The target is a KOW domain-containing protein from Methylobacterium, and the sequence used here may cover only one domain. Its binding site is a largely hydrophobic surface formed by several strands, their neighbouring loops and one face of a helix.

Target sequence: MTKKQRNRRKARRQQSVKHAQTAARHDREKAIKRRLRARERVILPAGREWLAVEAYPLSGNRCAKALTAAGLPVFEAREKVREQRDGGPPRVAMVPVMRRVIFVGLRGWSDMRLIEECRHVWQVFGVIGDGLGWIHREQFRQALLDADICGDRAVPFIAAGPMQHFADHVCKYMRYDPDTDTSHVVSGDELLELLYGVGDRVRVTSGPFASFPGVVESHDRKTDLYTVGVSIFGRVTQVACEERHLEAA

The starting design was a 66-residue minibinder: MKILNPKGGVILLFYPEKQVLVLIRDPEEYEIFRDEPLTEEEREEIERQIRRVIEEHPEVFERRRR

In silico complex, binder last:
């Protein structure tokens, strides 16, 4: 084998490596898109408008169960949170975004009585006047009676569209089961499924490095922080980012 | 505009006529939810109101911040 033949083999190998690297990048980009799609949307039932209620302390689960038993779909917003633990590594937990707040899907005005009859409901987000809209259950009962008498039905229900967009954002770590029409918190293994991997191109969306593109260098499962290499003034700076503060670039 | 202010350390704003929801998790972080894009005028109005609500309710965020 001549020196020229060896050099041609080396060049072809280098070109093959470049093609494989490009293919690997496309595969990673596809995997990110698949993971985004596989983070199941919480699909809220059609034909519903939404109202927020607050359960009594320690009664959130009972309230949600009672409203469900009354035939009303419910939605609880939960998010992934890193918590420092005594004597151990930090852990990721799914915690309520708004403690004891449950969104209830209504077909119409008559469903308001089902809410009023639920003993676990402490307050209802009712819209009478300006300002804060929470009213205690007794005031809620009176407001329903007054509205029936006067024919006033101007309760500000949340339309399905905005409600679904809110659910899409805050519940990206919940999975909807269409076979049972239920949603559940993603399991520990599913919580460890990363949206971004090493080598993925991302853009920082928060903090002093907002808007800067970077490349994911690592992820610490205990803190759930990504280390992103951001190029600034010709230098690469390592930035620690939460997943929610990154987007695909 | 109606303010949903749960004791969980966030503020949720609801604009019934515009059908806009705003989630405020942090004095520096908020998110706007709507089916249709906001006009520039609507966005400016809503963003002014968001800043005012944050200034008027600093106590809401103290429990979320560590």
């Amino acid at each position: 084998m001549t020196k020229k033949q060896r050099n041609r083999r080396k060049a072809r190998r280098q070109q093959s490596v470049k093609h494989a690297q490009t293919a690997a990048r496309h595969d990673r980009e596809k995997a990110i898109k698949r993971r985004l799609r596989a983070r199941e949307r919480v699909i809220l039932p059609a034909g519903r408008e939404w109202l927020a209620v607050e359960a009594y302390p320690l009664s959130g689960n009972r309230c949600a169960k009672a409203l469900t038993a009354a035939g009303l779909p419910v939605f609880e917003a939960r998010e992934k949170v890193r918590e420092q633990r005594d004597g151990g590594p930090p852990r990721v937990a799914m915690v309520p975004v708004m403690r004891r707040v449950i969104f209830v899907g209504l077909r119409g005005w008559s469903d308001m009585r089902l809410i009023e009859e639920c003993r676990h409901v402490w307050q209802v987000f009712g819209v009478i006047g300006d300002g804060l809209g929470w009213i205690h259950r007794e005031q809620f009962r009176q407001a329903l009676l007054d509205a029936d008498i006067c024919g006033d039905r101007a309760v500000p229900f949340i339309a399905a569209g905005p409600m679904q967009h809110f659910a899409d954002h805050v519940c990206k770590y919940m999975r909807y089961d269409p076979d049972t029409d239920t949603s559940h918190v993603v399991s520990g293994d599913e919580l460890l499924e990363l949206l971004y991997g090493v080598g993925d191109r991302v853009r920082v969306t928060s903090g002093p490095f907002a808007s800067f593109p970077g490349v994911v260098e690592s992820h610490d499962r205990k803190t759930d922080l990504y280390t992103v290499g951001v190029s600034i003034f010709g230098r690469v700076t390592q930035v620690a980012c939460e997943e929610r503060h990154l987007e695909a670039a | 505009m109606k303010i949903l202010n749960p004791k969980g350390g966030v503020i949720l704003l609801f604009y019934p006529e515009k059908q806009v929801l705003v989630l405020i998790r942090d004095p520096e972080e908020y998110e706007i939810f709507r089916d249709e894009p906001l006009t520039e005028e609507e966005r400016e109005e809503i963003e002014r109101q968001i800043r005012r609500v944050i200034e008027e309710h600093p106590e809401v965020f103290e429990r979320r911040r560590r």

Nothing was measured in a laboratory: every structure and outcome here is a computed prediction.

At the start, the binder presented four strands to the target. On the first, Leu4 lay against target Phe125 and Trp134. The second supplied Val10, Leu12 and Phe14 to the hydrophobic surface. Leu21 on the third and Phe33 on the fourth met the target helix around Phe166, while binder Gln19 hydrogen-bonded to the loop preceding that helix. Each mutant was made from the best design so far, called the reference, and compared with it.

The first mutant changed binder valine 10 to tyrosine and glutamine 19 to methionine, and was predicted to bind far more weakly. Val10 had rested against target Val97 and Met98, and Gln19 had hydrogen-bonded to the backbone of target Phe157 and Ala159. The mutant could not be placed reliably, so its contacts were unknown. Methionine lacks glutamine's amide and tyrosine needs much more room than valine, making either edit a possible cause.

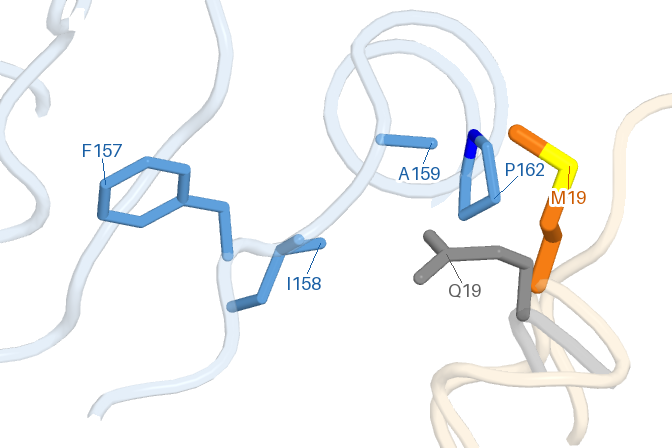
Glutamine 19 to methionine beside target Phe157, Ile158, Ala159 and Pro162, with the old side chain gray, the new one orange and target residues blue. These views use one predicted model apiece and draw its polar contacts as dashes; the discussion ignores those that don't recur across predictions.

Changing valine 10 to glycine and glutamate 31 to aspartate was predicted to destabilize the complex greatly. No dependable binding arrangement emerged. Glycine removed the side chain that had met target Val97 and Met98. On the fourth strand, Glu31 had lain against target His169 and hydrogen-bonded to it, and aspartate, with the same charge but one carbon less, may have lacked the reach.

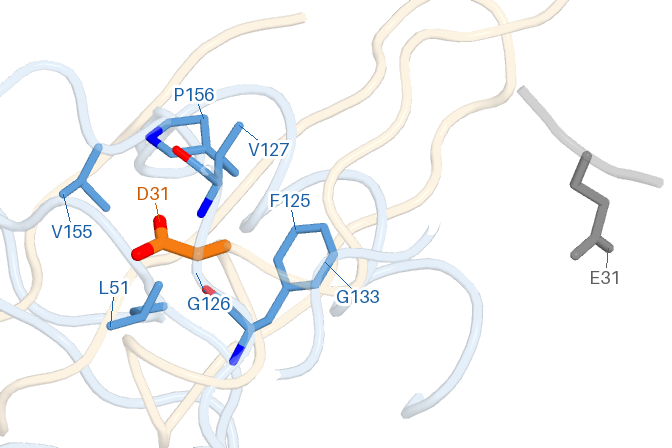
Glutamate 31 to aspartate, overlaid on the reference pose, with target residues including Leu51, Phe125, Val127 and Pro156.

With glycine 8 to tryptophan and phenylalanine 14 to leucine, the binder was predicted to bind more weakly. Gly8, in a loop, had only grazed target Val97, and tryptophan found no lasting partner. Phe14 had spanned target Phe125, Pro156, Phe157 and Ile158, whereas leucine reached only Phe125 and Ile158. Binder Gln19 also lost its hydrogen bond to target Phe157, and binder Leu21 lost touch with target Ile158, suggesting that the broad ring helped seat its neighbours.

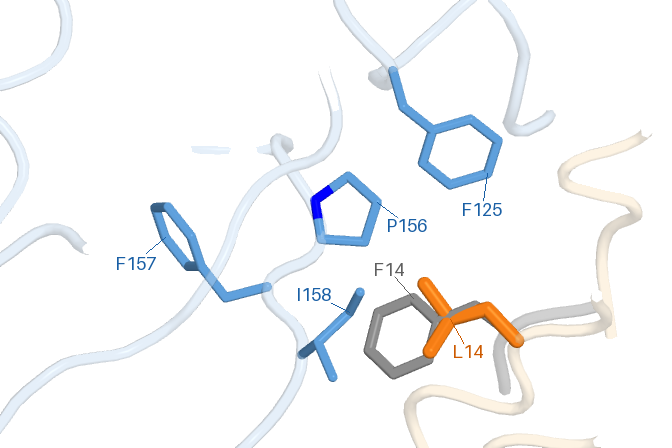
Phenylalanine 14 to leucine, with target Phe125, Pro156, Phe157 and Ile158.

The combination of lysine 2 to arginine and valine 10 to glycine was predicted to destabilize the complex. Lys2 had leaned on target Phe125 and hydrogen-bonded to the backbone of target Gly129. In the mutant the binder shifted, Arg2 merely brushed target Trp134, and Gly10 made no persistent contact. Binder Lys7 also came close to target Arg99, another positive charge. Lost packing and repulsion could both have contributed.

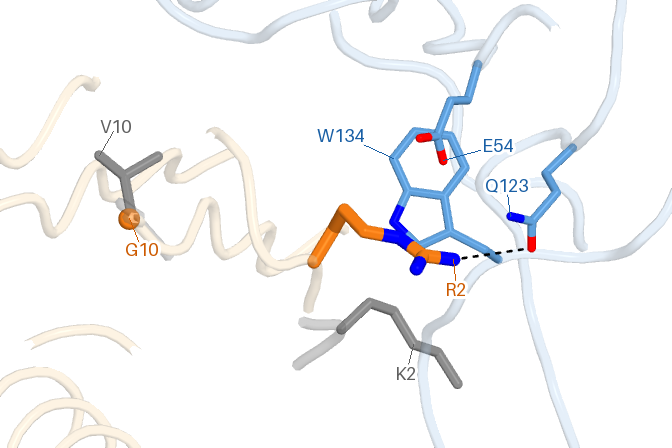
Lysine 2 to arginine and valine 10 to glycine, with the old binder overlaid on the new pose near target Glu54, Gln123 and Trp134.

A mutant carrying isoleucine 3 to leucine and arginine 25 to glutamine was predicted to bind much more weakly. Ile3 had touched target Leu132, and Arg25, on the third strand, had formed a salt bridge with target Glu79. Leucine branches differently from isoleucine, and neutral glutamine cannot make an ion pair. Without a trustworthy model of the complex, it was unclear which difference mattered.

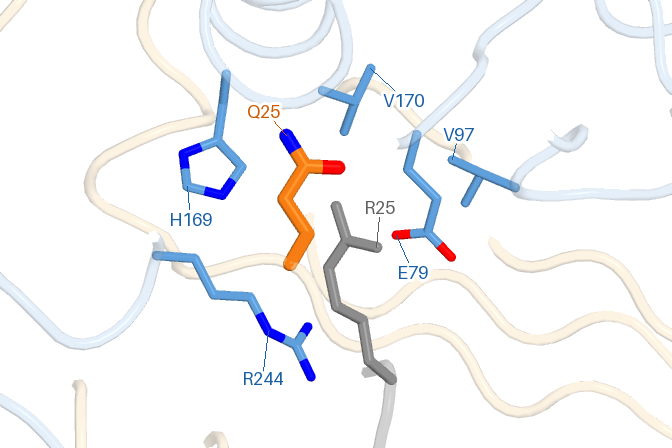
Arginine 25 to glutamine, overlaid on the reference pose, with target Glu79, Val97, His169, Val170 and Arg244.

Together, leucine 12 to phenylalanine and glutamine 19 to leucine were predicted to destabilize the complex severely, and the binder's position became uncertain. Leu12 had fitted among target Met98, Phe103 and Phe166, where a rigid ring may have been too large. Leucine at binder position 19, meanwhile, had no polar side-chain group to offer the target backbone.

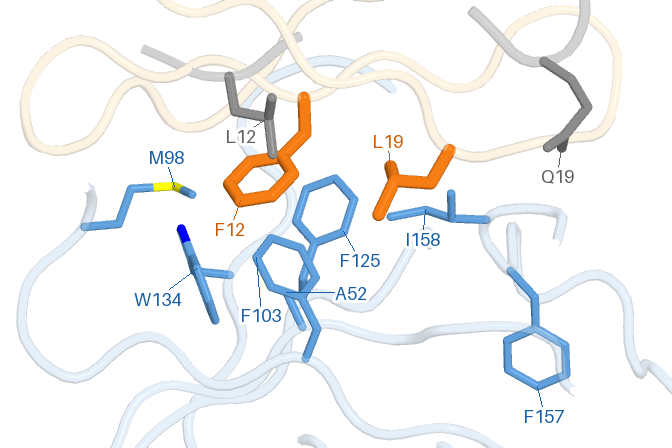
Glutamine 19 to leucine and leucine 12 to phenylalanine, overlaid on the reference pose, with target residues including Met98, Phe103, Phe157 and Ile158.

The next mutant, isoleucine 3 to glutamine with leucine 12 to tryptophan, was predicted to bind far more weakly. It gave no credible placement from which to read contacts. Glutamine put a polar group where Ile3 had met target Leu132, and tryptophan added even more bulk at position 12 than phenylalanine had. Crowding would fit both aromatic substitutions, although neither was tested alone.

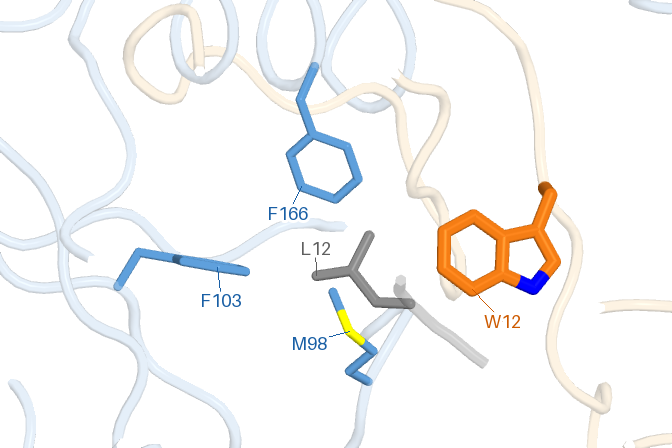
Leucine 12 to tryptophan, overlaid on the reference pose, with target Met98, Phe103 and Phe166.

Changing lysine 2 to leucine and asparagine 5 to tyrosine, both on the first strand, was predicted to stabilize the complex. Leu2 gave up lysine's hydrogen bond but kept target Phe125 and added target Leu132 and Pro156, a suitably nonpolar setting. Asn5 had only skimmed target Leu132 and Trp134. Tyr5 instead lay against target Met98 and Val101 and hydrogen-bonded to the backbone of target Arg99. With its ring and hydroxyl, tyrosine suits a hydrophobic patch bordered by exposed backbone.

The binder also shifted. Its Lys7 gained a salt bridge with target Glu54, while Val10 parted from target Met98 and Leu12 from target Phe103. The benefit could not be assigned to either edit alone, and both were carried into the new reference.

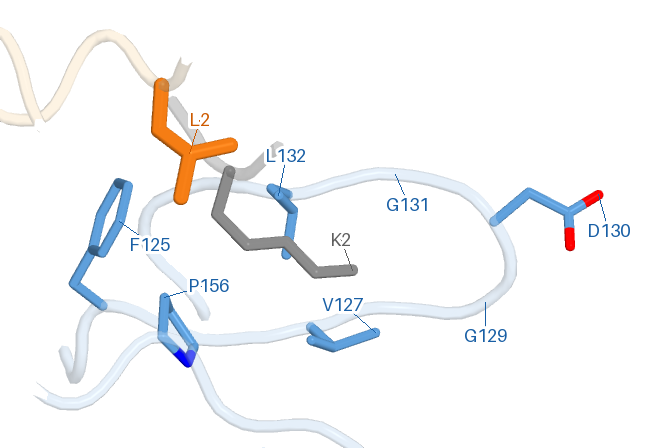
Lysine 2 to leucine, with target residues including Phe125, Gly129, Leu132 and Pro156.

With leucine 4 to phenylalanine and tyrosine 5 to valine, the binder was predicted to bind much more weakly. Phe4 still met target Ala52 and Phe125 and now pressed against target Trp134, but the hydrogen bond from the binder backbone to that tryptophan was gone. Val5 kept none of tyrosine's contacts and scarcely reached Trp134. As the binder moved, its Lys7 left target Glu54 and approached the like-charged target Arg100. New packing by binder Pro6 and Leu12 apparently did not compensate.

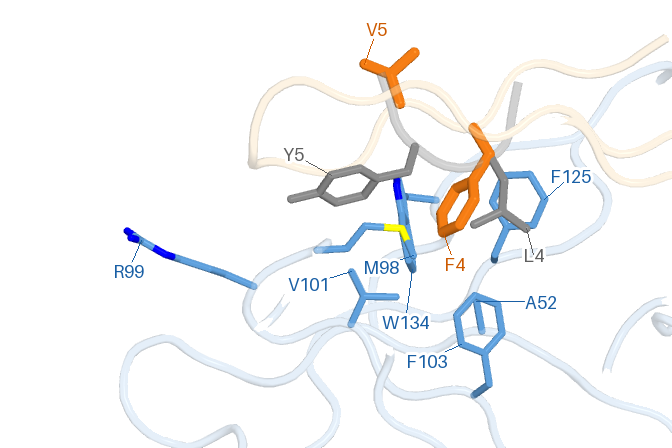
Leucine 4 to phenylalanine and tyrosine 5 to valine, with target residues including Ala52, Met98, Val101, Phe125 and Trp134.

The edits leucine 23 to lysine and arginine 65 to asparagine were predicted to destabilize the complex greatly. In the reference, Leu23 only brushed target Val170, and Arg65, near the binder's end, only brushed target Asp181. These faint contacts did not explain the result, and the mutant had no reliable placement. One possibility is that lysine brought a charge too near the hydrophobic face of the target helix.

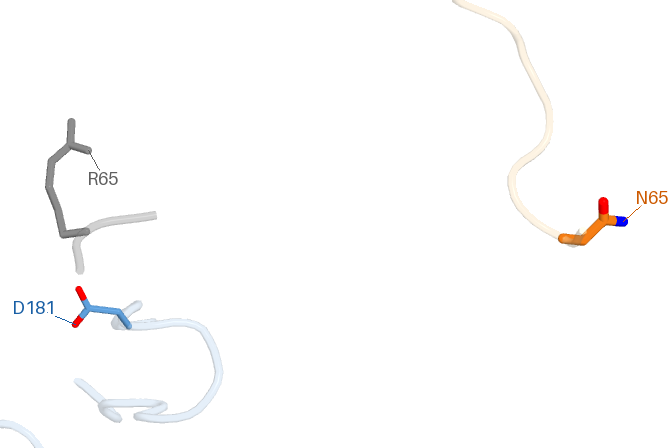
Arginine 65 to asparagine, overlaid on the reference pose, with target Asp181.

Pairing leucine 4 to phenylalanine with glutamine 19 to glycine gave a mutant predicted to bind far more weakly. Its binding geometry was unresolved. Glycine removed the side chain that had gripped the target loop from Phe157 to Ala159. Phenylalanine may also have fitted poorly beside target Ala52 and Phe125, which would agree with its earlier appearance at position 4.

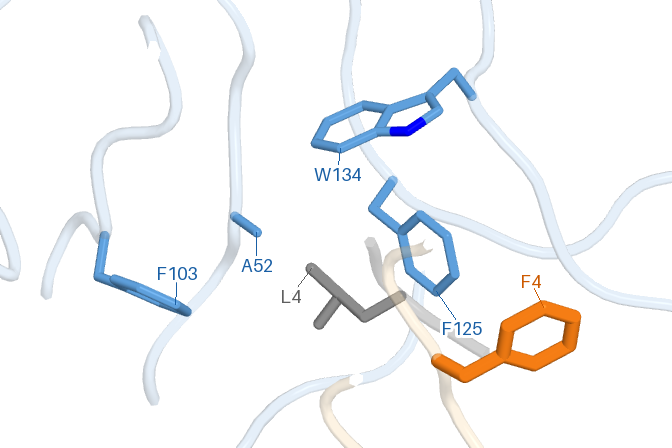
Leucine 4 to phenylalanine, with target Ala52, Phe103, Phe125 and Trp134.

A mutant with tyrosine 15 to aspartate and glutamine 19 to asparagine was predicted to bind more tightly. Neither residue at position 15, on the second strand, held a steady contact with the target. Asn19 preserved the hydrogen bonds to the backbone of target Phe157 and Ala159, though it no longer rested on Ile158. Binder Phe33 gained target Pro162, while Leu2 lost target Pro156 and Lys7 lost its salt bridge. A shorter amide has less flexibility to surrender on binding, but the contacts offered no clear explanation for the gain. Both edits entered the reference.

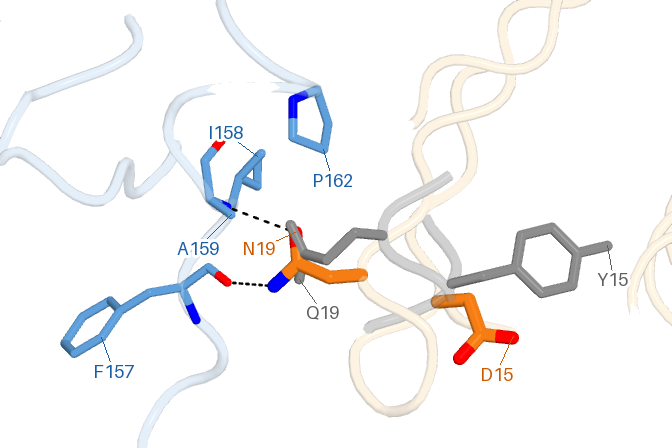
Glutamine 19 to asparagine and tyrosine 15 to aspartate, with target Phe157, Ile158, Ala159 and Pro162.

Changing leucine 4 to valine and tyrosine 5 to histidine was predicted to destabilize the complex severely. Leu4 had nestled among target Ala52, Phe125 and Trp134, but valine only grazed Trp134 and lacked the backbone hydrogen bond. His5 found no stable partner. The binder shifted, and its Asn19 lost the bond to target Phe157. The smaller side chains probably left the first strand poorly anchored.

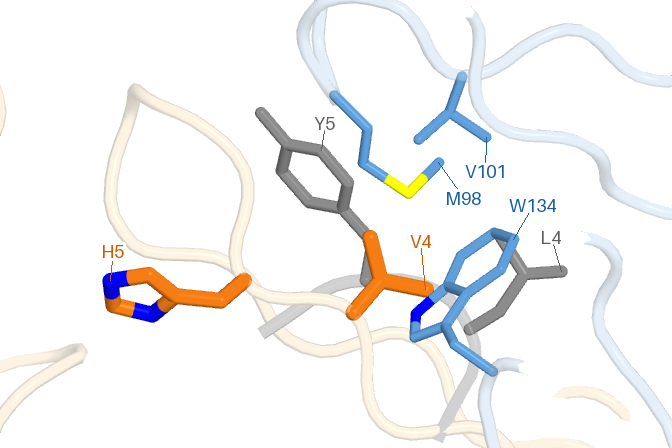
Leucine 4 to valine and tyrosine 5 to histidine, with the old binder overlaid on the new pose near target Met98, Val101 and Trp134.

With tyrosine 5 to glutamine and phenylalanine 33 to glutamine, the binder was predicted to bind far more weakly, and it could not be positioned with confidence. Tyr5 had covered target Met98 and Val101, while Phe33 had covered Pro162, His165, Phe166 and His169 on the target helix. Replacing both rings with flexible polar chains probably cost packing in separate parts of the site at once.

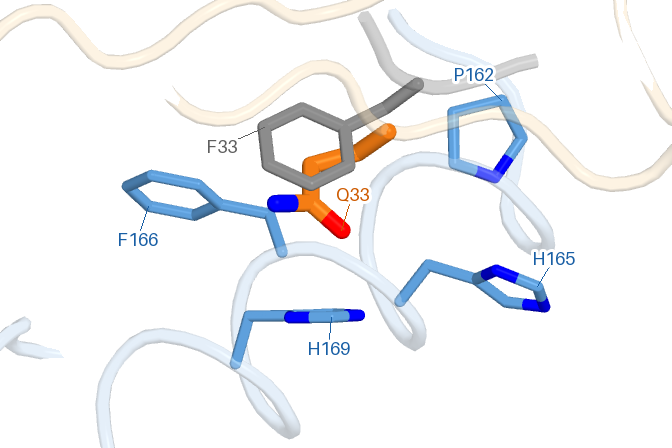
Phenylalanine 33 to glutamine, with target Pro162, His165, Phe166 and His169.

The edits tyrosine 5 to asparagine and asparagine 19 to glutamine, which restored the starting residues, were predicted to destabilize the complex. Asn5 touched target Met98 but reached neither Val101 nor the Arg99 backbone. Binder Leu4 also lost its packing against target Ala52 and Trp134, and binder Phe33 lost target Pro162. Since Gln19 made the same contacts as Asn19, position 5 seemed the likelier cause.

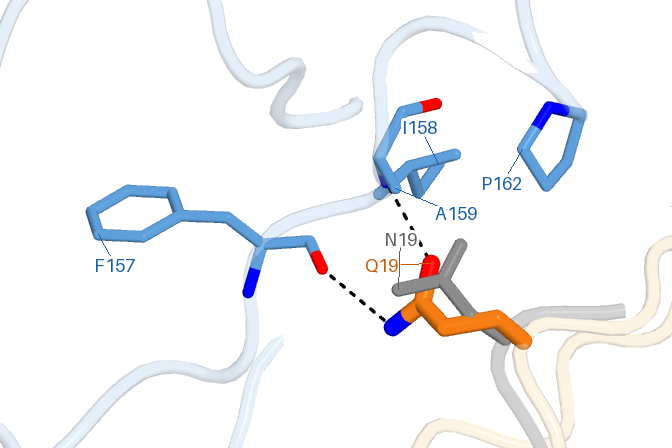
Asparagine 19 to glutamine, with target Phe157, Ile158, Ala159 and Pro162.

Another mutant combined tyrosine 5 to arginine with asparagine 19 to glutamate and was predicted to bind more weakly. Arg5 retained the packing against target Met98 and Val101, exchanging the hydrogen bond to target Arg99 for a salt bridge with target Glu54. Binder Val10 regained target Met98. Glu19 still touched target Ala159 but made no hydrogen bonds to that loop, perhaps because a carboxylate, unlike an amide, cannot donate one. The new salt bridge apparently did not make up for the lost bonds to the target backbone.

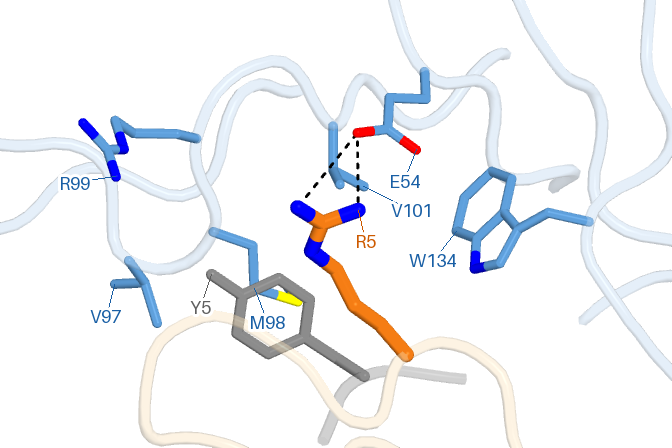
Tyrosine 5 to arginine, with target residues including Glu54, Met98, Arg99 and Val101.

Together, leucine 12 to valine and arginine 34 to threonine were predicted to stabilize the complex. Val12 kept target Met98 but gave up Phe103 and Phe166, and binder Leu4 now reached target Phe103. Thr34, in a loop, touched target Pro162 and His165 as lightly as arginine had. Next to it, binder Asp35 traded a hydrogen bond to His165 for packing against Pro162, and binder Phe14 lost target Pro156. The smaller valine may have let neighbouring side chains settle better, though the contacts did not establish this. The mutant became the reference, with both edits retained.

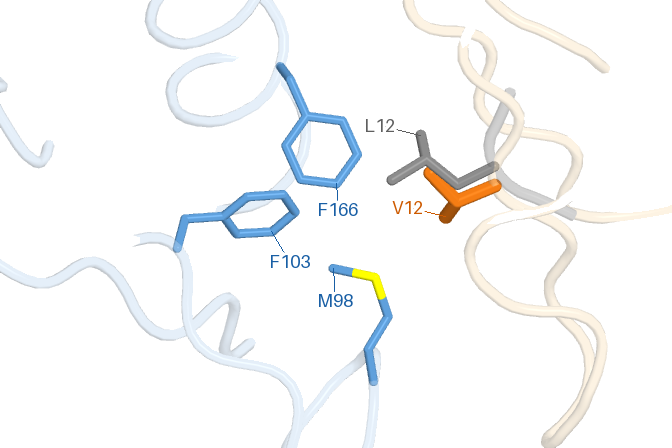
Leucine 12 to valine, with target Met98, Phe103 and Phe166.

Changing leucine 4 to methionine and arginine 25 to alanine was predicted to leave the stability of the complex about the same. Flexible, nonpolar Met4 kept target Ala52, Phe103 and Phe125 and the backbone hydrogen bond to Trp134, while its side chain met target Met98 in place of Trp134. Ala25 lost the salt bridge to target Glu79, and binder Val10 slipped off target Val97. Either that bridge contributed little or methionine offset its loss. The reference was kept.

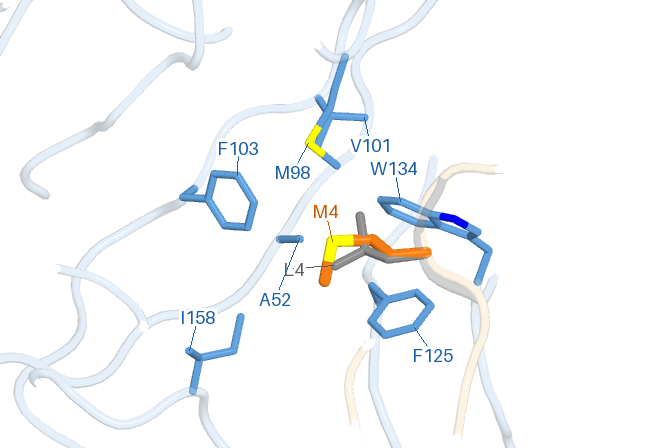
Leucine 4 to methionine, with target residues including Ala52, Met98, Phe103, Phe125 and Trp134.

The best design therefore carried lysine 2 to leucine, asparagine 5 to tyrosine, leucine 12 to valine, tyrosine 15 to aspartate, glutamine 19 to asparagine and arginine 34 to threonine. Its interface was modelled with confidence, and it was predicted to bind far more tightly than the starting design.

Final sequence: MLILYPKGGVIVLFDPEKNVLVLIRDPEEYEIFTDEPLTEEEREEIERQIRRVIEEHPEVFERRRR

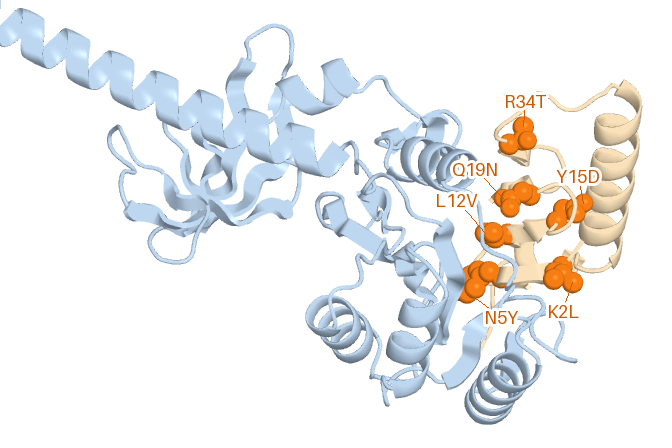
The whole final complex, with the target pale blue, the binder pale orange and side chains that differ from the start shown as orange spheres.

Because edits always came in pairs, the preferences of single positions remain inferences. On the binder's first strand, the predictions favored leucine at position 2 against target Phe125 and Leu132, and leucine or methionine at position 4 against target Ala52, Phe103 and Phe125. At position 5 they favored tyrosine, which combined packing against target Met98 and Val101 with a hydrogen bond to the target backbone. Every mutant that replaced it was predicted to bind more weakly.

Across the other strands, the predictions favored modest aliphatic side chains at binder positions 10 and 12, beside target Val97 and Met98, and an amide at position 19 for the backbone of target Phe157 and Ala159. The best design used asparagine there, and kept Phe14 against target Phe125 and Ile158, with Leu21, Leu23 and Phe33 covering the target helix. The predictions argued against glycine or tyrosine at position 10, aromatic rings at 4 or 12, valine at 4, and any loss of the amide at 19 or the rings at 14 and 33. Overall, they favored well-fitted hydrophobic side chains and hydrogen bonds to the target's exposed backbone over additional salt bridges.